# Binding a strand edge on a universal stress protein

A strand edge offers backbone hydrogen bonds, but water can satisfy those too. How can a small protein pair with that edge while also covering the greasy side chains around it? That is the problem posed by this target, a universal stress protein from Bacteroidota.

Target sequence: MQNILVAVAKESSAQTLVEHAARFAAAFGAKLWLIHIAPPDPDFVGFDVGPQSVRDQEAAEMREEHRFVQTFARQLTARDIKAEGLLIQGAMVETLLEEAQKLACEMIVVGSHQHSTLANLFSESTSSSLFRKSKIPLLVVPLEDA

Starting binder, 66 residues: DEEFRLRSPKESFKRFVKRNPHLLKAERKDGKLVLILESGKGFKYRFVVKDEGDYVTVDIYDLSED

The predicted pose of the binder on its target:
Amino acid sequence: MQNILVAVAKESSAQTLVEHAARFAAAFGAKLWLIHIAPPDPDFVGFDVGPQSVRDQEAAEMREEHRFVQTFARQLTARDIKAEGLLIQGAMVETLLEEAQKLACEMIVVGSHQHSTLANLFSESTSSSLFRKSKIPLLVVPLEDA
Amino acid sequence: DEEFRLRSPKESFKRFVKRNPHLLKAERKDGKLVLILESGKGFKYRFVVKDEGDYVTVDIYDLSED
């Protein structure tokens, strides 16, 4: 196994997810691709881009989200675990599947919050589409609800 | 109980196992395949593979501690 894709959300439980993924990466000798998927830019009614101050704030938020995943990648690299952090805008399922194919990933790792989302993970929601559409193994890590 | 769950198309999972020979086959029990994953970094996992037809569901147990 050469590449593992990990869907990382900006939340406190991300550390737990990344650590479990790192154990599998070390066991298989694989590189971790830590991806954070940001929603697409919203349509801006009445404007093409919006005021400069809004664009500056959005750019700063994107840099902060990118730094969030890069920090995990640097920590893993310091432990001799191959890792890169990626920030990509797009729809969750489509982006995960496209990046997994592009990077030749052989496994996708996602977290599951039992309180809010286990049924949604197996429902007709976005999470259910991921389970039906993935051509590679999907590892689900239960995460702390709080 | 299991710490993680993996779901895969059956052929993709067969390929995954074939390409990772350190996944040691332990036994078949009640139509389930048990695999052991050991890492040189001290991690150990038990994979209990359930055949769902076109897919497999894998319950993964962490054996790494003591």
């Amino acid at each position: 196994m050469q590449n593992i894709l990990v869907a990382v959300a900006k939340e406190s439980s991300a550390q737990t997810l990344v650590e479990h993924a790192a154990r599998f990466a070390a066991a298989f000798g694989a590189k971790l691709w830590l991806i954070h998927i940001a929603p697409p830019d919203p349509d801006f009614v009445g404007f093409d881009v919006g005021p400069q101050s809004v664009r500056d704030q959005e750019a700063a938020e994107m840099r902060e989200e990118h730094r969030f995943v890069q920090t995990f990648a640097r920590q893993l690299t310091a432990r001799d675990i191959k890792a890169e952090g990626l920030l990509i805008q797009g729809a969750m399922v489509e982006t995960l599947l496209e990046e997994a194919q592009k990077l030749a990933c052989e496994m996708i790792v996602v977290g599951s919050h039992q309180h809010s989302t286990l049924a949604n993970l197996f429902s007709e929601s976005t999470s259910s589409s991921l389970f039906r559409k993935s051509k590679i193994p999907l590892l689900v890590v239960p995460l702390e609800d709080a | 109980d299991e710490e993680f769950r993996l779901r895969s198309p059956k052929e993709s999972f067969k390929r995954f196992v074939k390409r990772n020979p350190h996944l040691l086959k332990a036994e078949r029990k009640d139509g389930k395949l048990v695999l052991i994953l050991e890492s040189g970094k001290g991690f150990k996992y038990r994979f209990v593979v359930k055949d769902e037809g076109d897919y497999v569901t894998v319950d993964i147990y962490d054996l790494s501690e003591d």

Nothing here is measured at the bench: structures and binding effects alike are computational predictions. Each mutant is compared with the parent sequence, the best design so far. Edited residues always belong to the binder, and the residues they touch belong to the target.

## The paired strand and the Phe28 patch

Problem. Binder Arg5 pairs with target Val140 through a backbone hydrogen bond. Is the predicted effect of Arg5Ile on affinity positive, negative, or null?

Solution. Positive. Ile5 keeps the bond and packs against Leu118. A β-branched, nonpolar side chain probably suits both the strand and this greasy neighbor. The edit joins the parent sequence.

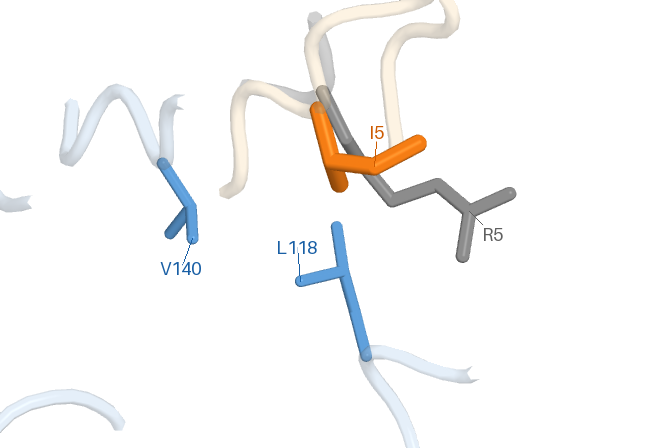
Arg5Ile beside target Leu118 and Val140, with the old side chain gray, the new one orange and the target's residues blue. The close-ups each come from a single predicted structure, whose polar contacts are dashed; the description keeps to bonds found in a majority of the models.

Problem. Glu2 and Glu3 graze target His20 and Pro142 respectively, while Leu37 rests on Phe24, Ala27 and Phe28. With Glu2Gln, Glu3Asp and Leu37Tyr, is modelled binding tighter or looser?

Solution. Neither; it is about the same, and the parent sequence stays. Gln2 and Asp3 remain marginal, and Tyr37 finds no lasting partner. Leucine's contacts may be dispensable, or offset by new packing on target Leu139.

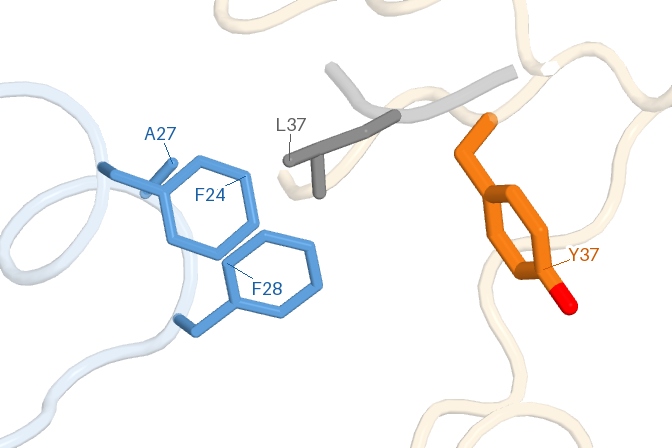
Leu37Tyr with target Phe24, Ala27 and Phe28.

Problem. Phe16 lies against target Met1, Phe28 and Met107, and both Leu23 and Leu37 also touch Phe28. Is predicted binding enhanced by Phe16Tyr, Leu23Tyr and Leu37Thr?

Solution. No, greatly diminished, with no reliable placement of the binder. Each edit brings a hydroxyl to a nonpolar patch, a plausible cost, though their shares cannot be separated.

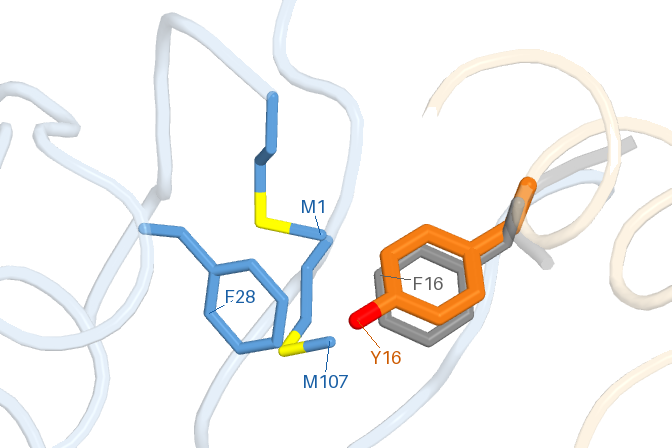
Phe16Tyr with target Met1, Phe28 and Met107.

Problem. Leu6 touches target Pro137, Phe16 covers the Phe28 patch, and Arg19 forms a salt bridge with Glu106. Should we expect Leu6Tyr, Phe16Met and Arg19Ser to boost binding?

Solution. No, expect a steep decline. The complex has no dependable arrangement. Losing a flat ring and a charge pair while enlarging position 6 may be too much together.

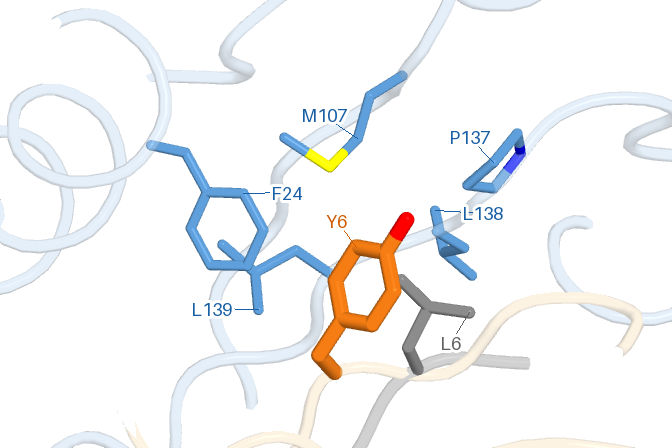
Leu6Tyr with target Phe24, Met107 and Pro137 through Leu139.

## Around Arg23, Phe24 and the strand edge

Problem. Arg19 pairs with target Glu106, Phe43 leans on Arg23, and Tyr45 on Phe24. Do Arg19Leu, Phe43Val and Tyr45Asp improve computed binding?

Solution. No, a regression. Leu19 only brushes Glu106, Val43 touches Arg23 and Ala27, and Asp45 forms a salt bridge with Arg23. That new charge pair apparently cannot repay the loss of the old one and of two aromatic rings.

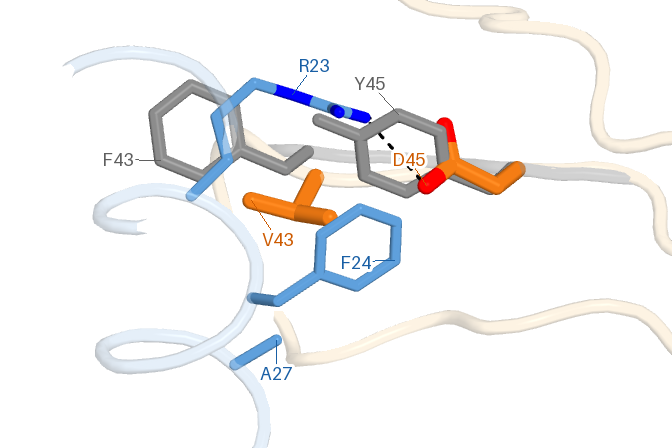
Tyr45Asp and Phe43Val with target Arg23, Phe24 and Ala27.

Problem. Arg7 bonds to the backbone of target Leu138 and lies across Phe122 and Phe131; Leu23 touches Phe28, and Phe43 touches Arg23. Are Arg7Asp, Leu23His and Phe43Asp predicted to strengthen or weaken binding?

Solution. To weaken it severely, leaving the binding mode uncertain. Arginine's long carbon chain can cover aromatic rings, which a short carboxylate does poorly. The other two edits also remove nonpolar surface and may contribute.

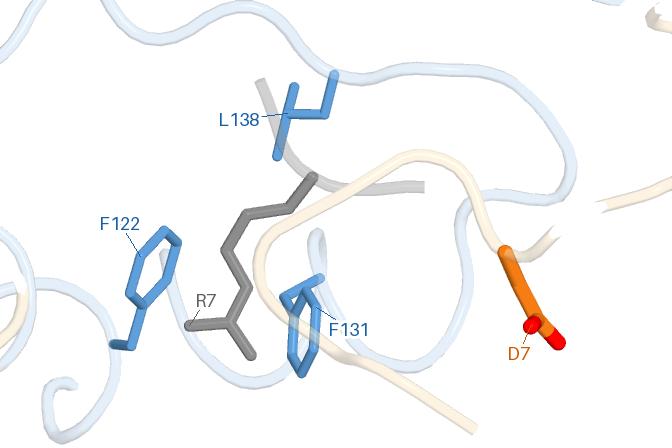
Arg7Asp, laid onto the earlier design's pose, with target Phe122, Phe131 and Leu138.

Problem. Phe4 nestles among target His20, Phe24, Val141 and Pro142; Ser8 touches Pro137, and Asn20 touches Phe28. What is the predicted effect of Phe4Leu, Ser8Leu and Asn20Phe on affinity?

Solution. Negative. Leu4 trades Pro142 for Leu139, and the other two keep their partners, but binder Ser12 loses its hydrogen bond to target Lys135. That loss or the missing ring at position 4 could be responsible.

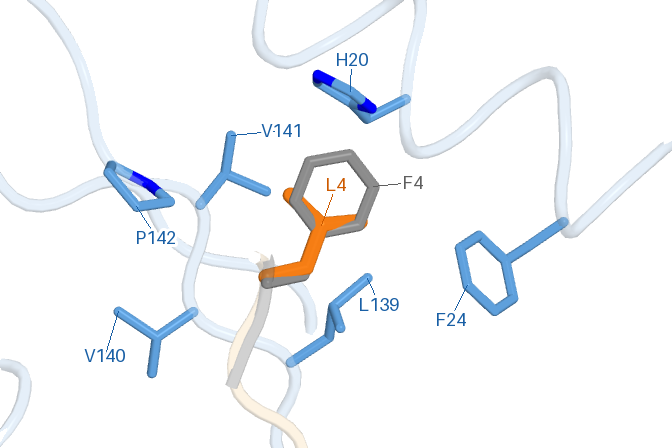
Phe4Leu with target His20, Phe24 and Leu139 through Pro142.

Problem. Glu3 grazes target Pro142, Arg7 covers Phe122 and Phe131, and Lys41 has no regular partner. Do Glu3Asp, Arg7Ile and Lys41Asn make modelled binding tighter or looser?

Solution. Tighter, and all three are carried forward. Ile7 retains Phe131 and the backbone bond to Leu138, while Asp3 and Asn41 only skim Pro142 and Ala26. Isoleucine's preference for strands may help, but the contacts show no obvious gain and no edit is isolated.

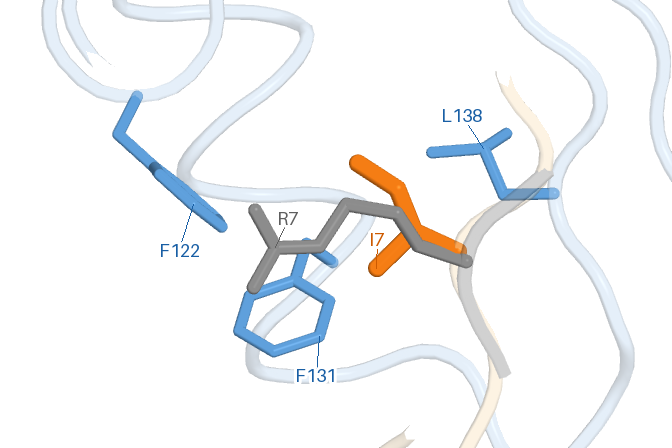
Arg7Ile with target Phe122, Phe131 and Leu138.

Problem. Phe4 sits against target His20, Phe24 and Val141, while Ile5 and Ile7 pair with the strand edge and touch Ser116 and Phe131 respectively. Is computed binding enhanced by Phe4Asn, Ile5Leu and Ile7Ser?

Solution. No, sharply diminished, and no convincing complex emerges. Small polar groups at positions 4 and 7 probably strip away the packing that shelters the backbone bonds. Leu5 cannot be judged separately.

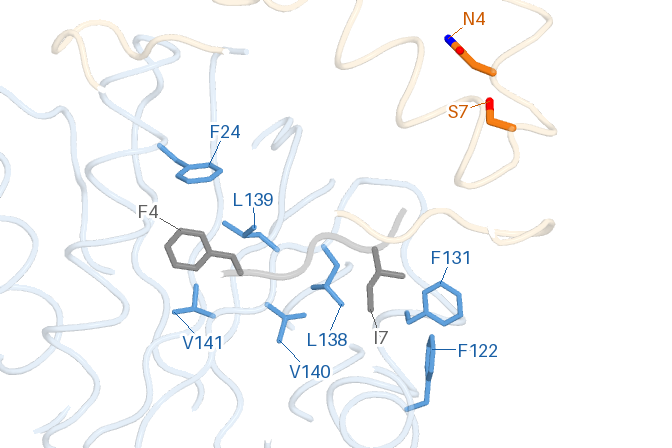
Ile7Ser and Phe4Asn, laid onto the earlier design's pose, with target Phe24, Phe122, Phe131 and Leu138 through Val141.

## Phe131 and the Lys135 loop

Problem. Binder Tyr55 rests on target Phe131. Should we expect Tyr55Thr to boost binding?

Solution. No, expect a decline. Thr55 scarcely reaches Phe131. Because this edit comes alone, the cost belongs to it, most likely through the lost ring-to-ring contact.

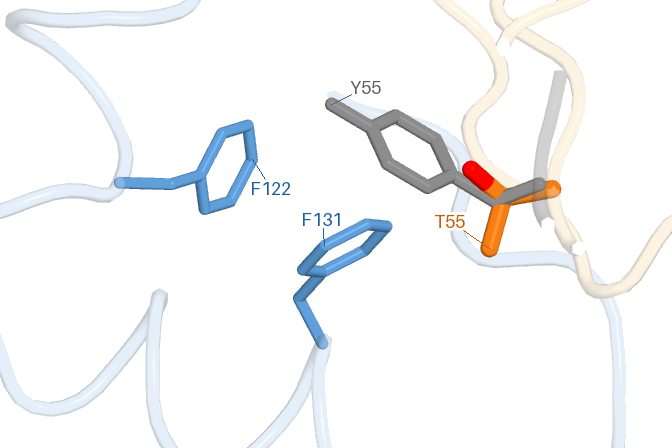
Tyr55Thr with target Phe122 and Phe131.

Problem. Ser12 hydrogen-bonds to the backbone of target Lys135, His22 has no stable contact, and Phe43 touches Arg23. Do Ser12Ala, His22Lys and Phe43Val represent a predicted improvement?

Solution. No, a large regression, without a trustworthy pose. Alanine lacks serine's hydroxyl, which may help anchor the binder's helix. Phe43Val, already part of an unfavorable mutant, is also a suspect.

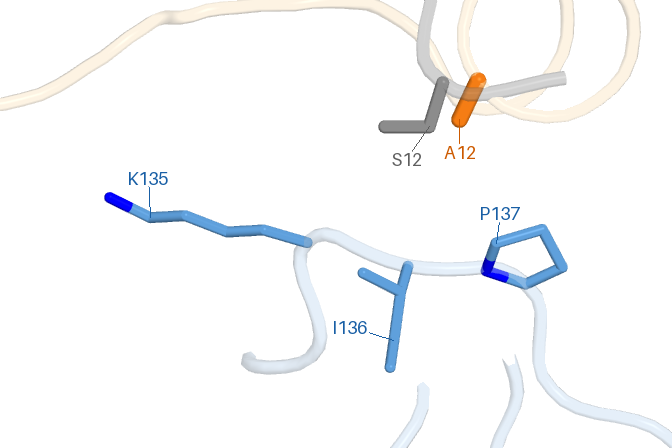
Ser12Ala, laid onto the earlier design's pose, with target Lys135, Ile136 and Pro137.

Problem. Ser12 bonds to target Lys135, Phe16 touches Met1, Phe28 and Met107, and Tyr55 touches Phe131. Are Ser12Met, Phe16Trp and Tyr55Leu predicted to strengthen or weaken binding?

Solution. To weaken it greatly. Met12 exchanges the hydrogen bond for packing on Pro137, Trp16 misses Met107, and Leu55 still meets Phe131. The salt bridge to target Glu106 also disappears. Bulkier side chains may displace the helix.

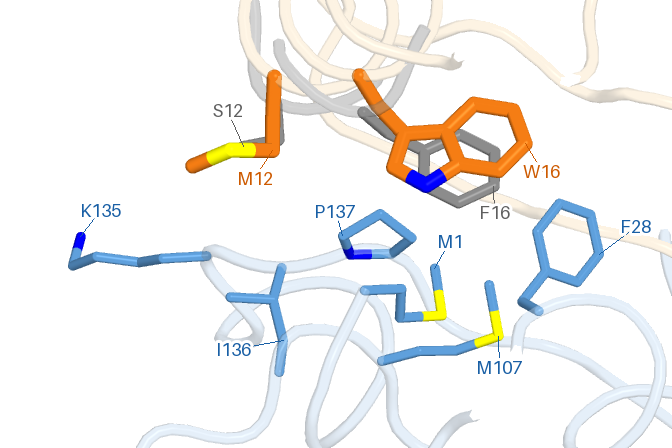
Phe16Trp and Ser12Met with target Met1, Phe28, Met107 and Lys135 through Pro137.

## The Ala27 rim and the strand contacts

Problem. Binder Lys25, Gly40 and Glu65 make no persistent contact with the target. Is the predicted effect of Lys25Ser, Gly40Pro and Glu65Ala positive, negative, or null?

Solution. Positive, and all three enter the parent sequence. Pro40 packs against Phe28, Ala65 grazes Arg23, and Ser25 stays clear. Binder Ser39 gains a hydrogen bond to target Ala27's backbone, although the Glu106 salt bridge is lost. Proline may stiffen the loop in a useful shape, but the credit belongs to the set.

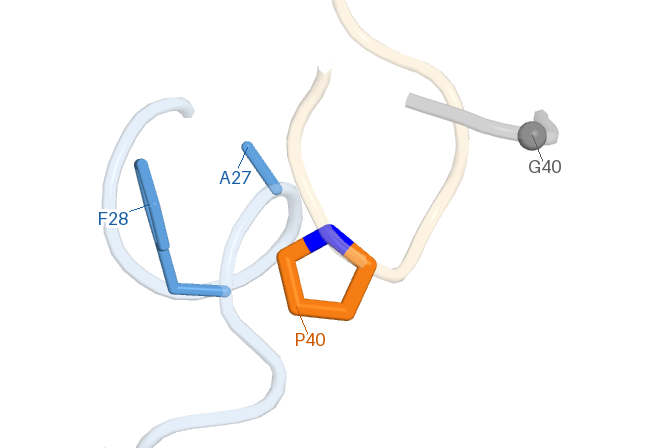
Gly40Pro with target Ala27 and Phe28, the old binder laid onto the new pose.

Problem. Leu6 touches target Pro137 and Leu139, Pro40 touches Phe28, and Thr57 touches Leu118. With Leu6Tyr, Pro40Glu and Thr57Val, is modelled binding tighter or looser?

Solution. Looser. Val57 keeps Leu118 and Tyr6 adds Met107, but Glu40 leaves Phe28. Binder Phe16 loses Met107, and binder Ser12 and Ser39 lose their hydrogen bonds. Tyrosine may crowd the helix while glutamate relaxes the loop.

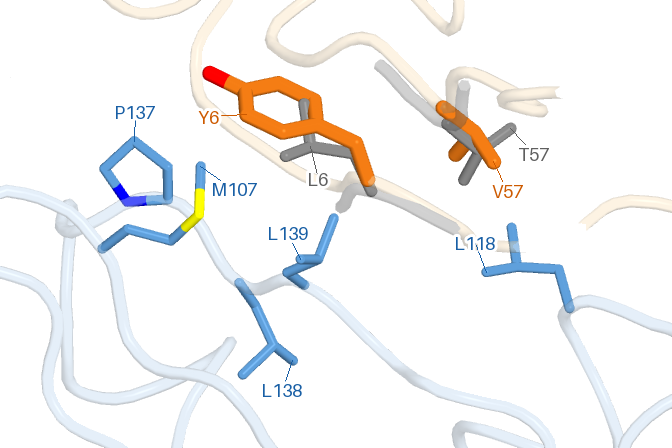
Leu6Tyr and Thr57Val with target Met107, Leu118 and Pro137 through Leu139.

Problem. Ser39 bonds to target Ala27 and touches Phe28; Asp62 forms a salt bridge with Arg23, which Ala65 brushes. Is predicted binding enhanced by Ser39Ile, Asp62Gln and Ala65Tyr?

Solution. No, much diminished. Ile39 merely packs on Ala27, Gln62 hardly meets Arg23, and Tyr65 finds no partner. Binder Pro40 loses Phe28, and binder Asn41 its backbone bond to Ala27. The Glu106 salt bridge returns, apparently too little to offset the loosened rim.

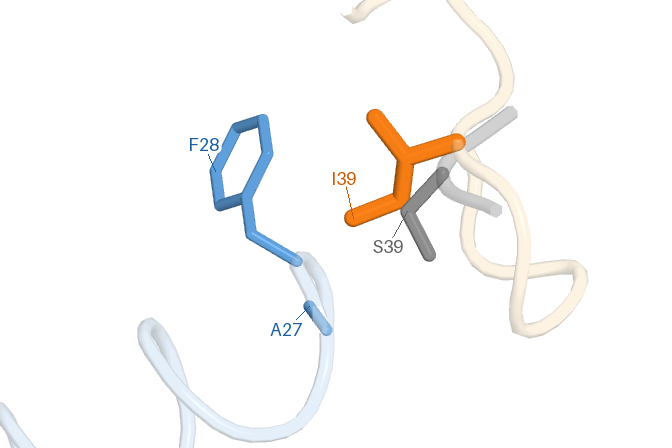
Ser39Ile with target Ala27 and Phe28.

Problem. Phe4 contacts target His20, Phe24, Leu139 and Val141; Ser12 holds Lys135 and Pro137; Tyr55 covers Phe122 and Phe131. Should we expect Phe4Val, Ser12Met and Tyr55Leu to boost binding?

Solution. No, expect a major decline, with the binder's position unresolved. Removing two rings and the serine's hydrogen bond probably undermines separate anchors at once.

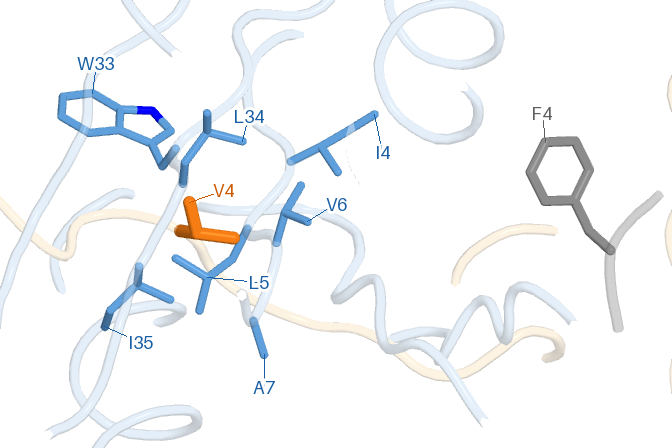
Phe4Val, laid onto the earlier design's pose, with target Ile4 through Ala7 and Trp33 through Ile35.

Problem. Glu2 skims target Pro142, Ile5 touches His115 and Leu121, and Ile7 touches Phe122 and Phe131. Do Glu2Leu, Ile5Tyr and Ile7Tyr improve computed binding?

Solution. No, a regression. Leu2 makes no lasting contact. Both tyrosines keep the backbone bonds, Tyr5 swaps His115 for Pro142, and Tyr7 retains both rings. These similar contacts leave the decline largely unexplained.

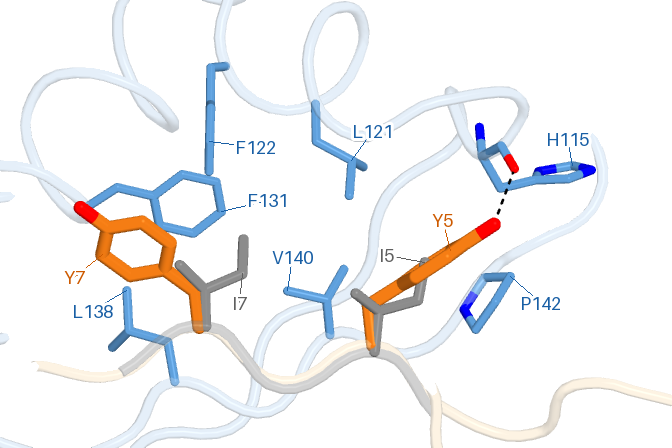
Ile5Tyr and Ile7Tyr with target His115, Leu121, Phe122, Phe131, Leu138, Val140 and Pro142.

## What this target wants

The best design carries Glu3Asp, Arg5Ile, Arg7Ile, Lys25Ser, Gly40Pro, Lys41Asn and Glu65Ala. It is predicted to bind far better than the start, with a confidently modelled interface.

Final sequence: DEDFILISPKESFKRFVKRNPHLLSAERKDGKLVLILESPNGFKYRFVVKDEGDYVTVDIYDLSAD

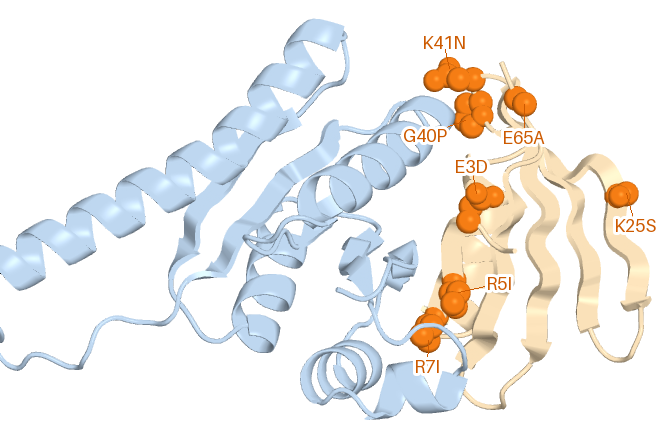
The whole final complex, with the target pale blue, the binder pale orange and side chains that differ from the start as orange spheres.

The predictions favor a binder strand paired with target Leu138 and Val140, with isoleucine at positions 5 and 7 and leucine at 6. Around it they favor aromatic cover: binder Phe4 and Tyr45 on target Phe24, binder Phe16 on target Met1, Phe28 and Met107, and binder Tyr55 on target Phe122 and Phe131.

At the rim, they favor small hydrogen-bonding side chains, with binder Ser12 and Ser39 reaching the backbone of target Lys135 and Ala27. Binder Pro40 lies on target Phe28, while binder Phe43 and Asp62 give target Arg23 packing and an opposite charge.

They disfavor shrinking the aromatic anchors, altering binder Phe16, replacing those serines with nonpolar residues, and putting short polar groups or tyrosine at position 7. Most of these preferences are inferred from grouped edits; only the predicted gain from Arg5Ile and the predicted cost of Tyr55Thr are seen in isolation.